# Side-chain changes in a nanobody directed at a bacterial N-acetyltransferase

The target is a bacterial N-acetyltransferase.

Target sequence: MAENYELIDNKERHQYEFHVEKYTPRIEYIKSINGEIFLTHTEVPAGLGGRGIGSQLVEKTLQDIERQQLRLVPLCPFIAGYIHKHPEWRRIVLRGVHV

Starting nanobody, numbered sequentially rather than by an antibody scheme: EVQLLESGGGLVQAGDSLRLSCAASGRTSNIVLDGWFRQAPGKEREFVAAILLSKGKQYYADSVKGRFTISRDNAKNTVYLQMNSLKPEDTAIYYCAAIQRQSESGSSGGEYNSYWGQGTQVTVSS

Predicted complex (target, then binder):
Amino acid sequence: MAENYELIDNKERHQYEFHVEKYTPRIEYIKSINGEIFLTHTEVPAGLGGRGIGSQLVEKTLQDIERQQLRLVPLCPFIAGYIHKHPEWRRIVLRGVHV
Amino acid sequence: EVQLLESGGGLVQAGDSLRLSCAASGRTSNIVLDGWFRQAPGKEREFVAAILLSKGKQYYADSVKGRFTISRDNAKNTVYLQMNSLKPEDTAIYYCAAIQRQSESGSSGGEYNSYWGQGTQVTVSS
């Protein structure tokens, strides 16, 4: 049974997050009113390593960005790396931005 | 409102260095991110480098890592792109961008606007 966490868009702190036990893995963002979203930092606490939580967080974050029809700029290396391995997500990357 | 003006482009030979500048003017308080993008003829605009002002964290596209360096002079509201070991594939119009937090809007933080410059041409001959 794979663990499944609810994605929380914390608009006050400008981050996507999960609540996992005592931990809050997160992806920080800057969202412009022009419909661009810059993903600037990914933090997965060391106590959660090896459980697939980081990849689930990225995937659900990208799904939410797609649902909102935002244009993604993935500055964070973790997210850029995820998109490299899952190139179908390039369709939501800001047109003309290569990862 | 923020106005961005790029300068420092030109024609150089492969292996040369060039330094681009992007001066911000107008209501420049609360800029939180500066970035450089480029667009080669017939291609899409490509991310090059960015700097997050809070801690000076730098981001680079894989194609420029180790060759390009982004930096900022906060007193002058100017961001720089030092481009070393230039290659013909670096030929492009280079655009700077800035992301500004507009104003405080209560406890939820502010909204952000993006601004883009007009671009400066860099041409690298073989």
């Amino acid at each position: 049974m794979a663990e499944n966490y609810e994605l929380i868009d914390n608009k006050e702190r400008h981050q996507y997050e999960f609540h996992v036990e005592k931990y809050t893995p997160r992806i920080e963002y800057i969202k412009s009113i022009n419909g661009e979203i810059f993903l600037t930092h990914t933090e997965v606490p060391a106590g959660l390593g090896g459980r697939g939580i980081g990849s689930q967080l990225v995937e659900k974050t990208l799904q939410d960005i797609e649902r909102q029809q935002l244009r993604l700029v993935p500055l964070c290396p973790f997210i850029a790396g995820y998109i490299h391995k899952h190139p179908e997500w390039r369709r939501i990357v800001l047109r003309g931005v290569h990862v | 409102e923020v106005q961005l003006l790029e300068s420092g482009g030109g024609l150089v030979q492969a292996g040369d260095s060039l330094r681009l500048s992007c001066a911000a003017s107008g209501r420049t308080s609360n800029i939180v991110l500066d970035g450089w993008f480029r667009q080669a003829p017939g291609k899409e605009r490509e991310f090059v480098a960015a700097i997050l002002l809070s801690k000076g964290k730098q981001y680079y596209a894989d194609s420029v890592k180790g060759r390009f360096t982004i930096s900022r002079d906060n007193a002058k509201n100017t961001v720089y792109l030092q481009m070393n070991s230039l290659k013909p594939e670096d030929t492009a119009i280079y655009y700077c961008a800035a992301i500004q937090r507009q104003s405080e809007s209560g406890s939820s933080g502010g909204e952000y606007n993006s601004y883009w410059g007009q671009g400066t041409q860099v041409t690298v001959s073989s």

All structures and binding effects described here are computed predictions, and however plausible, none has been measured.

## 1. Positions 111 and 114

The first mutant changes two residues in the binder's CDR3 loop, glutamate 111 to serine and serine 114 to alanine. Glu111 packs against target Ile33, and Ser114 hydrogen-bonds to target Asn34 and Glu36. The mutant is predicted to underperform the parent sequence by a wide margin, and no reliable binding pose emerges. Serine offers less packing surface and alanine lacks a hydroxyl, so either loss could be responsible.

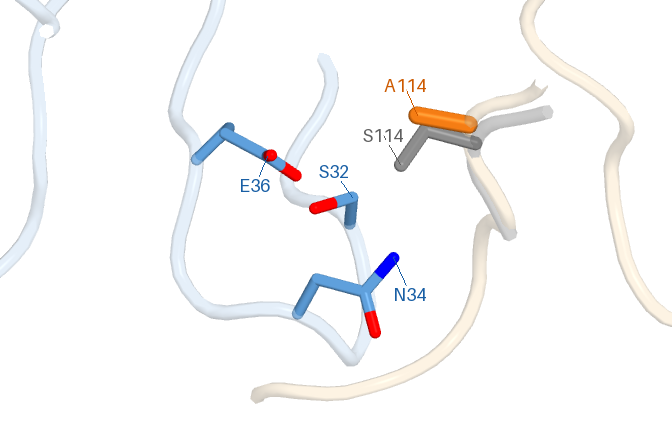
Serine 114 to alanine near target Ser32, Asn34 and Glu36, with the old side chain gray, the new one orange and target residues blue. Dashes in these pictures mark polar contacts in a single prediction; the description keeps to bonds found in a majority of the models.

## 2. Positions 59 and 99

This mutant combines tyrosine 59 to histidine in CDR2 with isoleucine 99 to arginine in CDR3. Tyr59 hydrogen-bonds to the backbone of target Thr40 and packs against Thr40 and Leu75, while Ile99 rests on target Phe38. Introducing the pair sharply lowers predicted binding and leaves the pose uncertain. Histidine may be too short to replace tyrosine, or arginine's charge may suit a hydrophobic contact poorly.

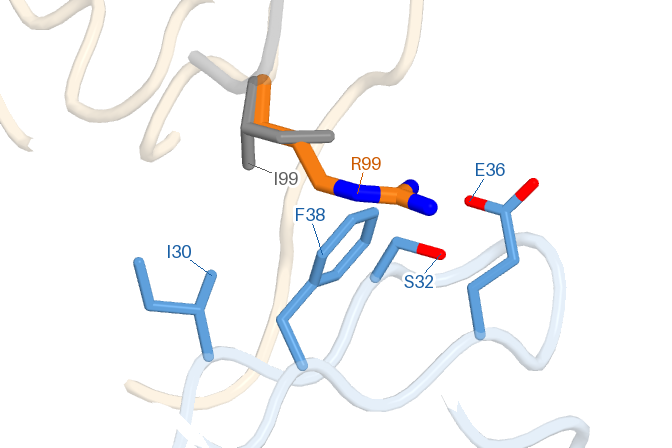
Isoleucine 99 to arginine, laid onto the parent's pose, with target Ile30, Ser32, Glu36 and Phe38.

## 3. Positions 33 and 112

The changes are leucine 33 to isoleucine in CDR1 and tyrosine 112 to aspartate in CDR3. Leu33 contacts target Phe38. Tyr112 packs against target His14, Ile30 and Lys31 and forms a backbone-to-backbone hydrogen bond with target Ile33. Given both changes, the binder is expected to bind worse, and the model cannot place it with confidence. Trading a broad ring for a short, charged group is a plausible cause, although the isoleucine may contribute.

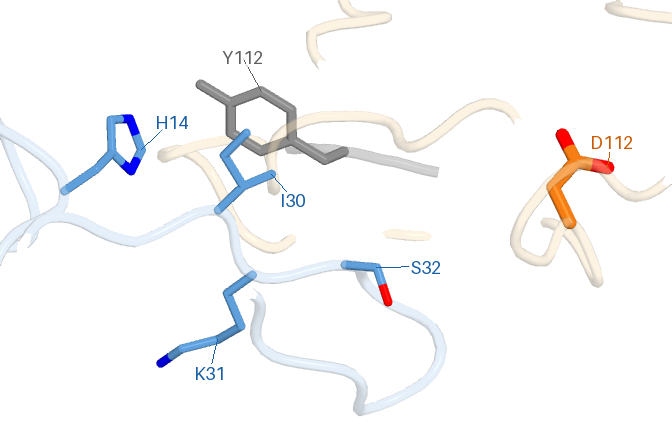
Tyrosine 112 to aspartate, laid onto the parent's pose, with target His14, Ile30, Lys31 and Ser32.

## 4. Position 59

Here the binder carries only tyrosine 59 to tryptophan, at the site that meets target Thr40 and Leu75. It underperforms the parent sequence in predicted binding and has no dependable pose. Tryptophan is bulkier and lacks the hydroxyl that presumably reaches the Thr40 backbone, suggesting that an aromatic ring alone is insufficient.

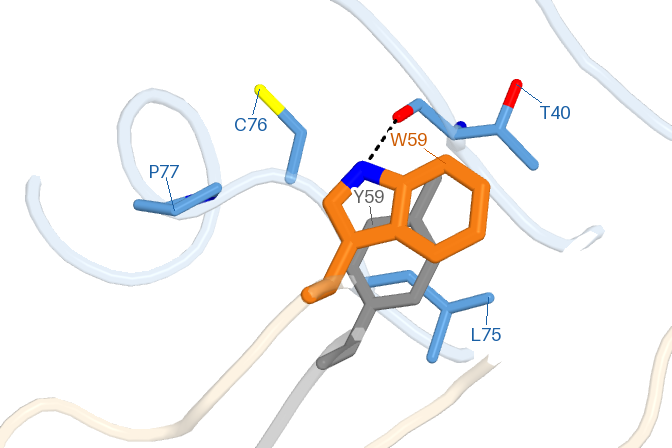
Tyrosine 59 to tryptophan, with target Thr40, Leu75, Cys76 and Pro77.

## 5. Position 109

In CDR3, the change of glycine 109 to glutamate adds a side chain where the binder only grazes target His14. Introducing it leaves predicted binding essentially intact, and the parent sequence is retained. Glu109 packs against target Glu12, bringing two negative charges together. Repulsion may offset the added contact, or this peripheral position may simply matter little.

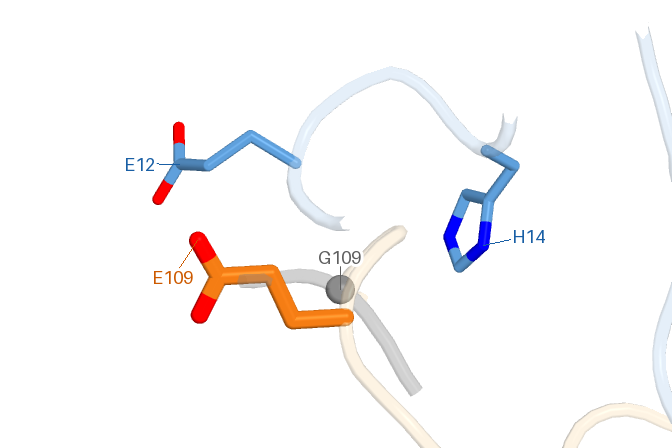
Glycine 109 to glutamate, with target Glu12 and His14.

## 6. Position 112

The change of tyrosine 112 to phenylalanine removes the hydroxyl from the binder ring lying against target His14, Ile30 and Lys31. With it, the binder is predicted to bind better, and this mutant becomes the parent sequence.

Phe112 loses the His14 contact but keeps the other two and the backbone bond to target Ile33. In the binder's framework, Phe37 gains packing on target Val73, Trp116 reaches target Val99, and Arg45 forms a hydrogen bond to the backbone of target Val97. A less polar ring may sit more comfortably on Ile30 and the aliphatic stem of Lys31.

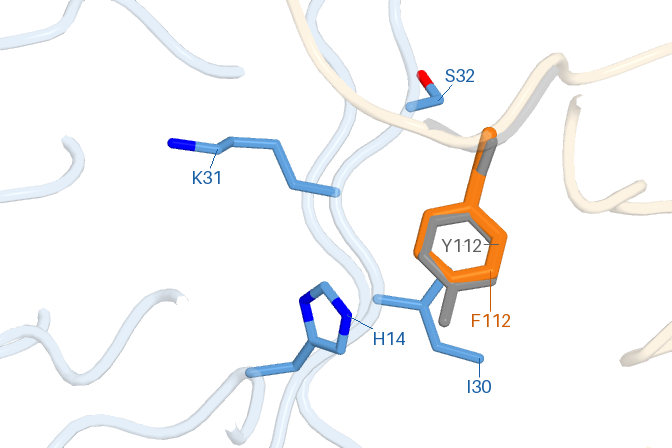
Tyrosine 112 to phenylalanine, with target His14, Ile30, Lys31 and Ser32.

## 7. Position 114

This mutant carries serine 114 to threonine, adding a methyl group to a residue that hydrogen-bonds to target Asn34 and Glu36. It is predicted to underperform the parent sequence.

Thr114 keeps the Glu36 bond and its backbone bond to Asn34, but its side chain exchanges Asn34 for target Ser32. Binder Ile99 gains target Ile30. However, the framework loses its Phe37 contact with target Val73, its Arg45 bond to target Val97 and its Trp116 contact with target Leu94. These distant losses may outweigh the local gains.

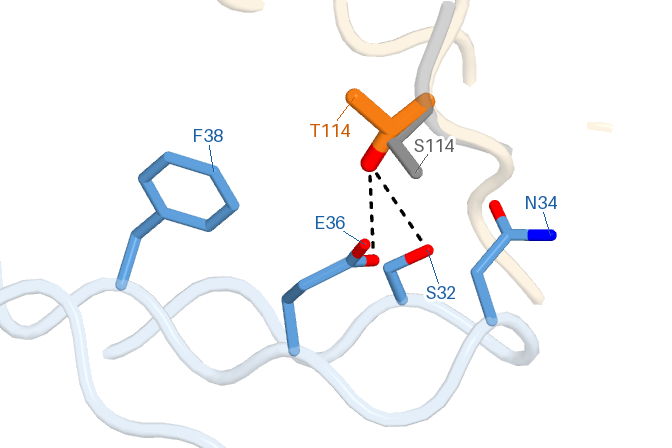
Serine 114 to threonine, with target Ser32, Asn34, Glu36 and Phe38.

## 8. Positions 32 and 33

Two CDR1 changes come together, valine 32 to leucine and leucine 33 to asparagine. Val32 lightly brushes target Ile30, and Leu33 packs against Ile30 and Phe38. Introducing both greatly lowers predicted binding, with no well-defined pose. A polar amide is probably a poor partner for this hydrophobic patch, but crowding by Leu32 cannot be excluded.

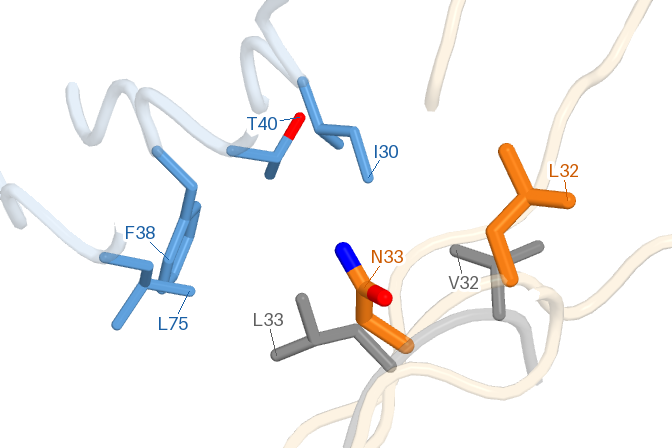
Leucine 33 to asparagine and valine 32 to leucine, with target Ile30, Phe38, Thr40 and Leu75.

## 9. Position 112

The change of phenylalanine 112 to tryptophan enlarges the binder ring that rests on target Ile30 and Lys31. The mutant is expected to bind much worse, and it cannot be positioned reliably. The larger ring may not fit while the backbone stays paired with target Ile33.

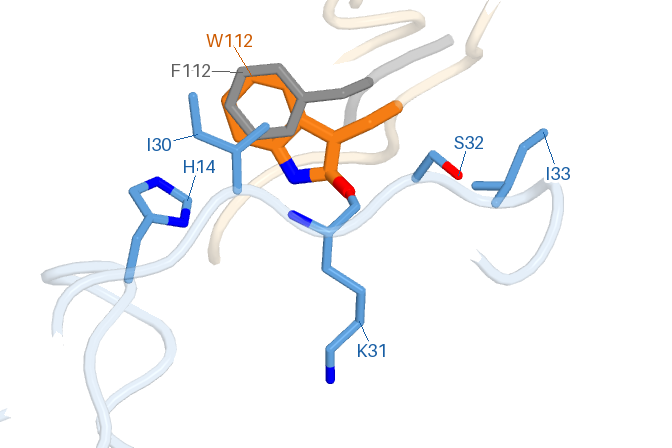
Phenylalanine 112 to tryptophan, with target His14, Ile30, Lys31, Ser32 and Ile33.

## 10. Position 113

Here the binder carries asparagine 113 to proline, at a CDR3 position that packs against target Ile33. It falls short of the parent sequence in predicted binding.

Pro113 only skims target Ile33 and Asn34, and the pose shifts. Binder Gln102 gains a backbone bond with target Lys31 and Val32 packs on target Ile30, but Phe37 leaves target Val73 and Ala50 leaves target Leu75. Proline restricts the backbone and has no amide hydrogen, which may distort the loop between two hydrogen-bonding residues.

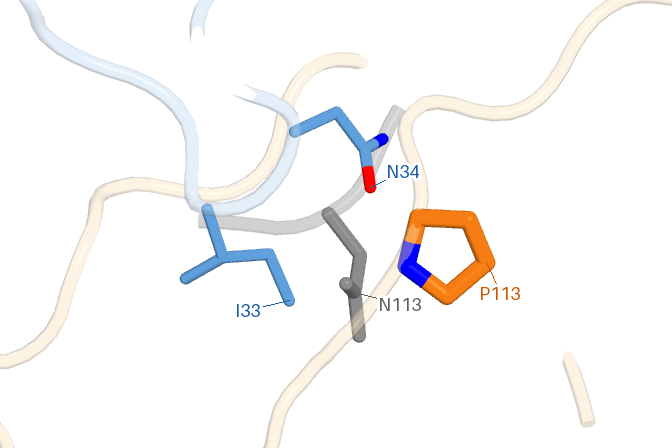
Asparagine 113 to proline, with the old binder laid onto the new pose, beside target Ile33 and Asn34.

## 11. Positions 59 and 101

This mutant pairs tyrosine 59 to phenylalanine with arginine 101 to threonine. Tyr59 engages target Thr40 and Leu75, while Arg101 in CDR3 makes marginal contact with target His14. Introducing the pair lowers predicted binding substantially.

Phe59 keeps Leu75 but loses both the packing and the hydrogen bond at Thr40, and Thr101 has no stable partner. The pose shifts, and binder Phe37 and Ala50 again lose target Val73 and Leu75. The missing hydroxyl is a reasonable explanation, though its effect is not separated from that of Thr101.

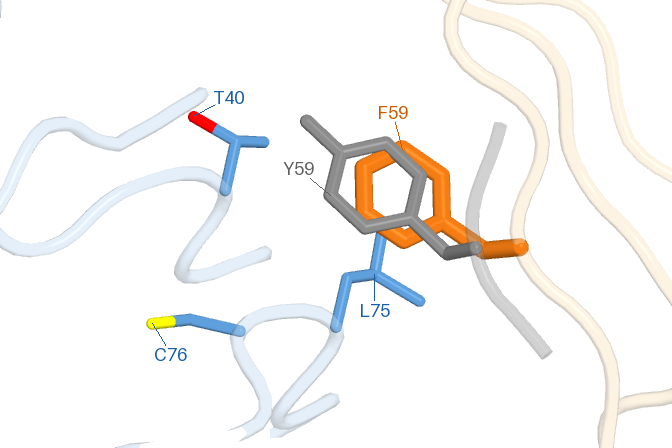
Tyrosine 59 to phenylalanine, with target Thr40, Leu75 and Cys76.

## 12. Positions 58 and 114

The changes are glutamine 58 to leucine in CDR2 and serine 114 to threonine. Gln58 has no persistent target contact, and Ser114 bonds to target Asn34 and Glu36. Given both, the binder is predicted to bind better, and this mutant becomes the parent sequence.

Thr114 hydrogen-bonds to target Ser32 and Glu36 through its side chain and to Ser32 and Asn34 through its backbone. Binder Lys55 gains a salt bridge with target Glu28 and Ile99 gains target Ile30, while Trp116 loses target Leu94 and Val99. Because Thr114 alone lowers predicted binding in mutant 7, Leu58 appears to make the difference in this pairing. It makes no steady contact itself, so it may act indirectly, perhaps by adjusting CDR2.

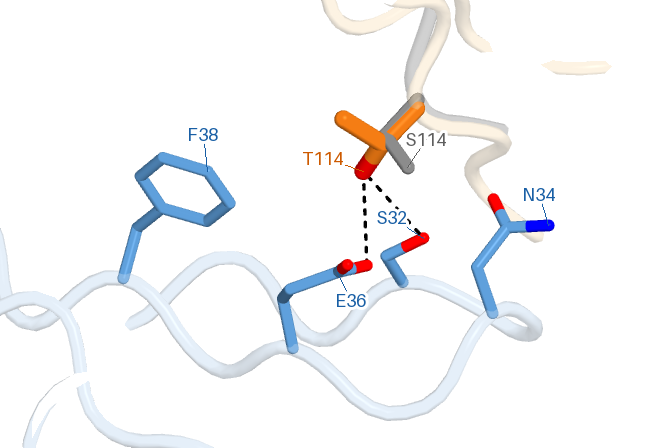
Serine 114 to threonine, with target Ser32, Asn34, Glu36 and Phe38.

## 13. Position 112

This mutant carries phenylalanine 112 to methionine, replacing the ring on target Ile30 and Lys31 with a flexible chain. It is predicted to underperform the parent sequence badly and yields no trustworthy pose. Hydrophobicity alone seems insufficient here, and the flat, rigid shape of the ring probably matters.

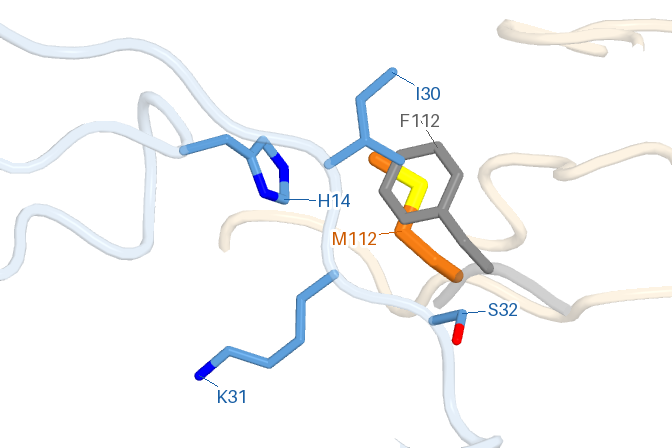
Phenylalanine 112 to methionine, with target His14, Ile30, Lys31 and Ser32.

## 14. Position 113

The change of asparagine 113 to proline now falls beside binder Thr114, with the original asparagine still resting on target Ile33. Introducing it sharply lowers predicted binding.

Pro113 makes no lasting contact, and the pose moves. Binder Val32 and Leu33 gain target Ile30, but Phe37 loses target Val73, Arg45 no longer packs on target Val97, and Lys57 loses a hydrogen bond to target His41. As in mutant 10, a constrained backbone appears to displace the wider interface.

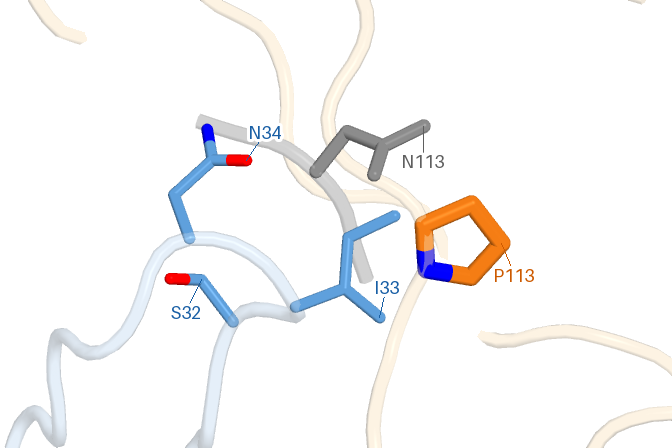
Asparagine 113 to proline, with target Ser32, Ile33 and Asn34.

## 15. Position 112

The change of phenylalanine 112 to tyrosine restores the starting residue against target Ile30 and Lys31. With it, the binder is expected to bind much worse.

Tyr112 keeps both contacts and the backbone bond to target Ile33, and regains target His14. Binder Trp116 also recovers target Leu94. These contacts do not explain the decline, but its direction agrees with mutant 6 and may reflect a cost of partly burying the hydroxyl.

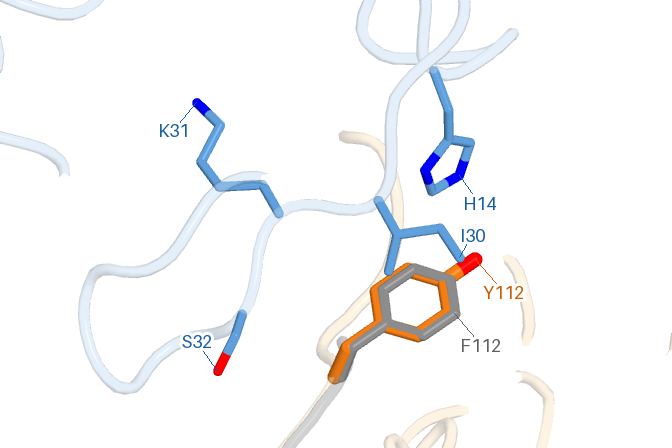
Phenylalanine 112 to tyrosine, with target His14, Ile30, Lys31 and Ser32.

## 16. Positions 111 and 113

Here the binder carries glutamate 111 to isoleucine and asparagine 113 to proline, replacing two residues that pack against target Ile33. It falls far below the parent sequence in predicted binding.

Ile111 touches target Lys31 and Ile33, while Pro113 has no consistent partner. The pose shifts, pulling binder Phe37 from target Val73 and Leu94 and removing the packing of Arg45 on target Val97. Proline alone gives a similar result in mutant 14, so isoleucine does not appear to rescue it, and its own effect remains unknown.

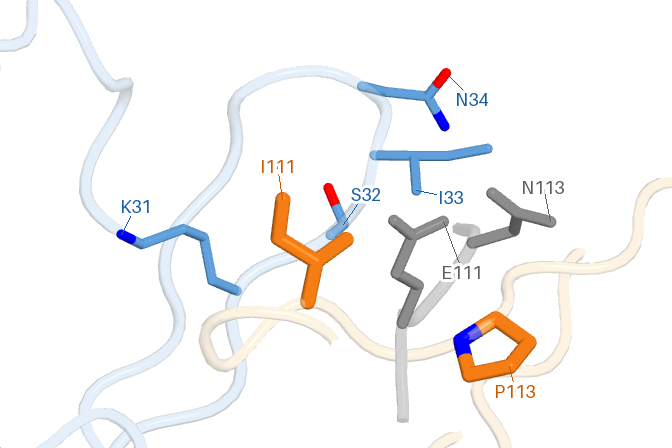
Glutamate 111 to isoleucine and asparagine 113 to proline, with target Lys31, Ser32, Ile33 and Asn34.

## 17. Position 102

The change of glutamine 102 to isoleucine affects a CDR3 residue without a regular target contact. Introducing it leaves predicted binding about the same, and the parent sequence is retained. Ile102 packs against target Ile33, and binder Phe112 gains target His14. Extra packing may add little because binder Glu111 and Asn113 already contact Ile33.

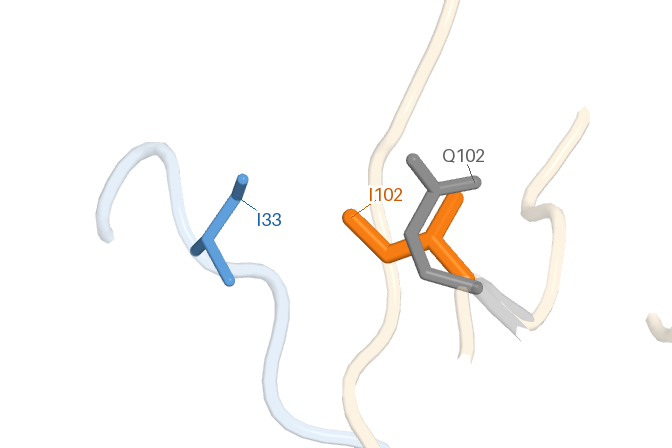
Glutamine 102 to isoleucine, with target Ile33.

## Overall design and interface preferences

The best design is mutant 12, which carries glutamine 58 to leucine, tyrosine 112 to phenylalanine and serine 114 to threonine. It is predicted to bind far better than the starting nanobody, with moderate confidence in the modelled interface.

Final sequence: EVQLLESGGGLVQAGDSLRLSCAASGRTSNIVLDGWFRQAPGKEREFVAAILLSKGKLYYADSVKGRFTISRDNAKNTVYLQMNSLKPEDTAIYYCAAIQRQSESGSSGGEFNTYWGQGTQVTVSS

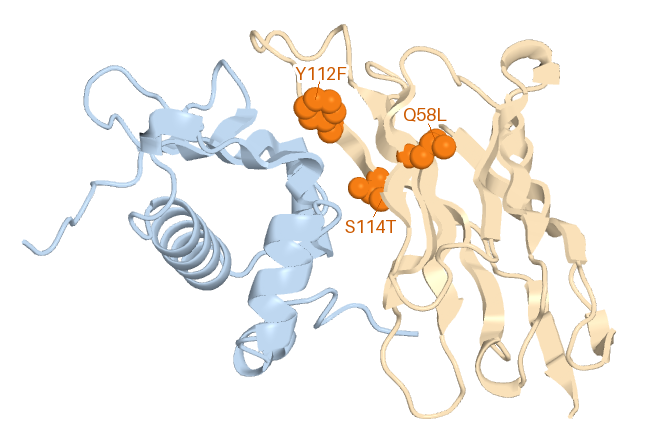
The final complex, with the target pale blue, the binder pale orange and side chains that differ from the start as orange spheres.

The predictions favor a CDR3 that lies along target residues 30 to 36. Binder position 112 prefers phenylalanine, packed on target Ile30 and Lys31 with its backbone bonded to target Ile33. Position 113 does better with asparagine than with proline. Position 114 suits a small hydroxyl-bearing residue near target Glu36, with threonine favored only alongside binder Leu58.

Binder Tyr59 is best kept for its contacts with target Thr40 and Leu75, as are hydrophobic residues at 33 and 99 against target Phe38, though the latter evidence comes from paired changes. Binder Phe37, Arg45, Phe47 and Ala50 cover target Val73, Leu75, Leu94 and Val97, while binder Lys55 and Lys57 add polar links to target Glu28 and His41.

The predictions disfavor tyrosine, tryptophan or methionine at binder position 112, proline at 113, tryptophan at 59, and changes that pull the framework off the target. Added contacts at 102 and 109 bring no computed benefit.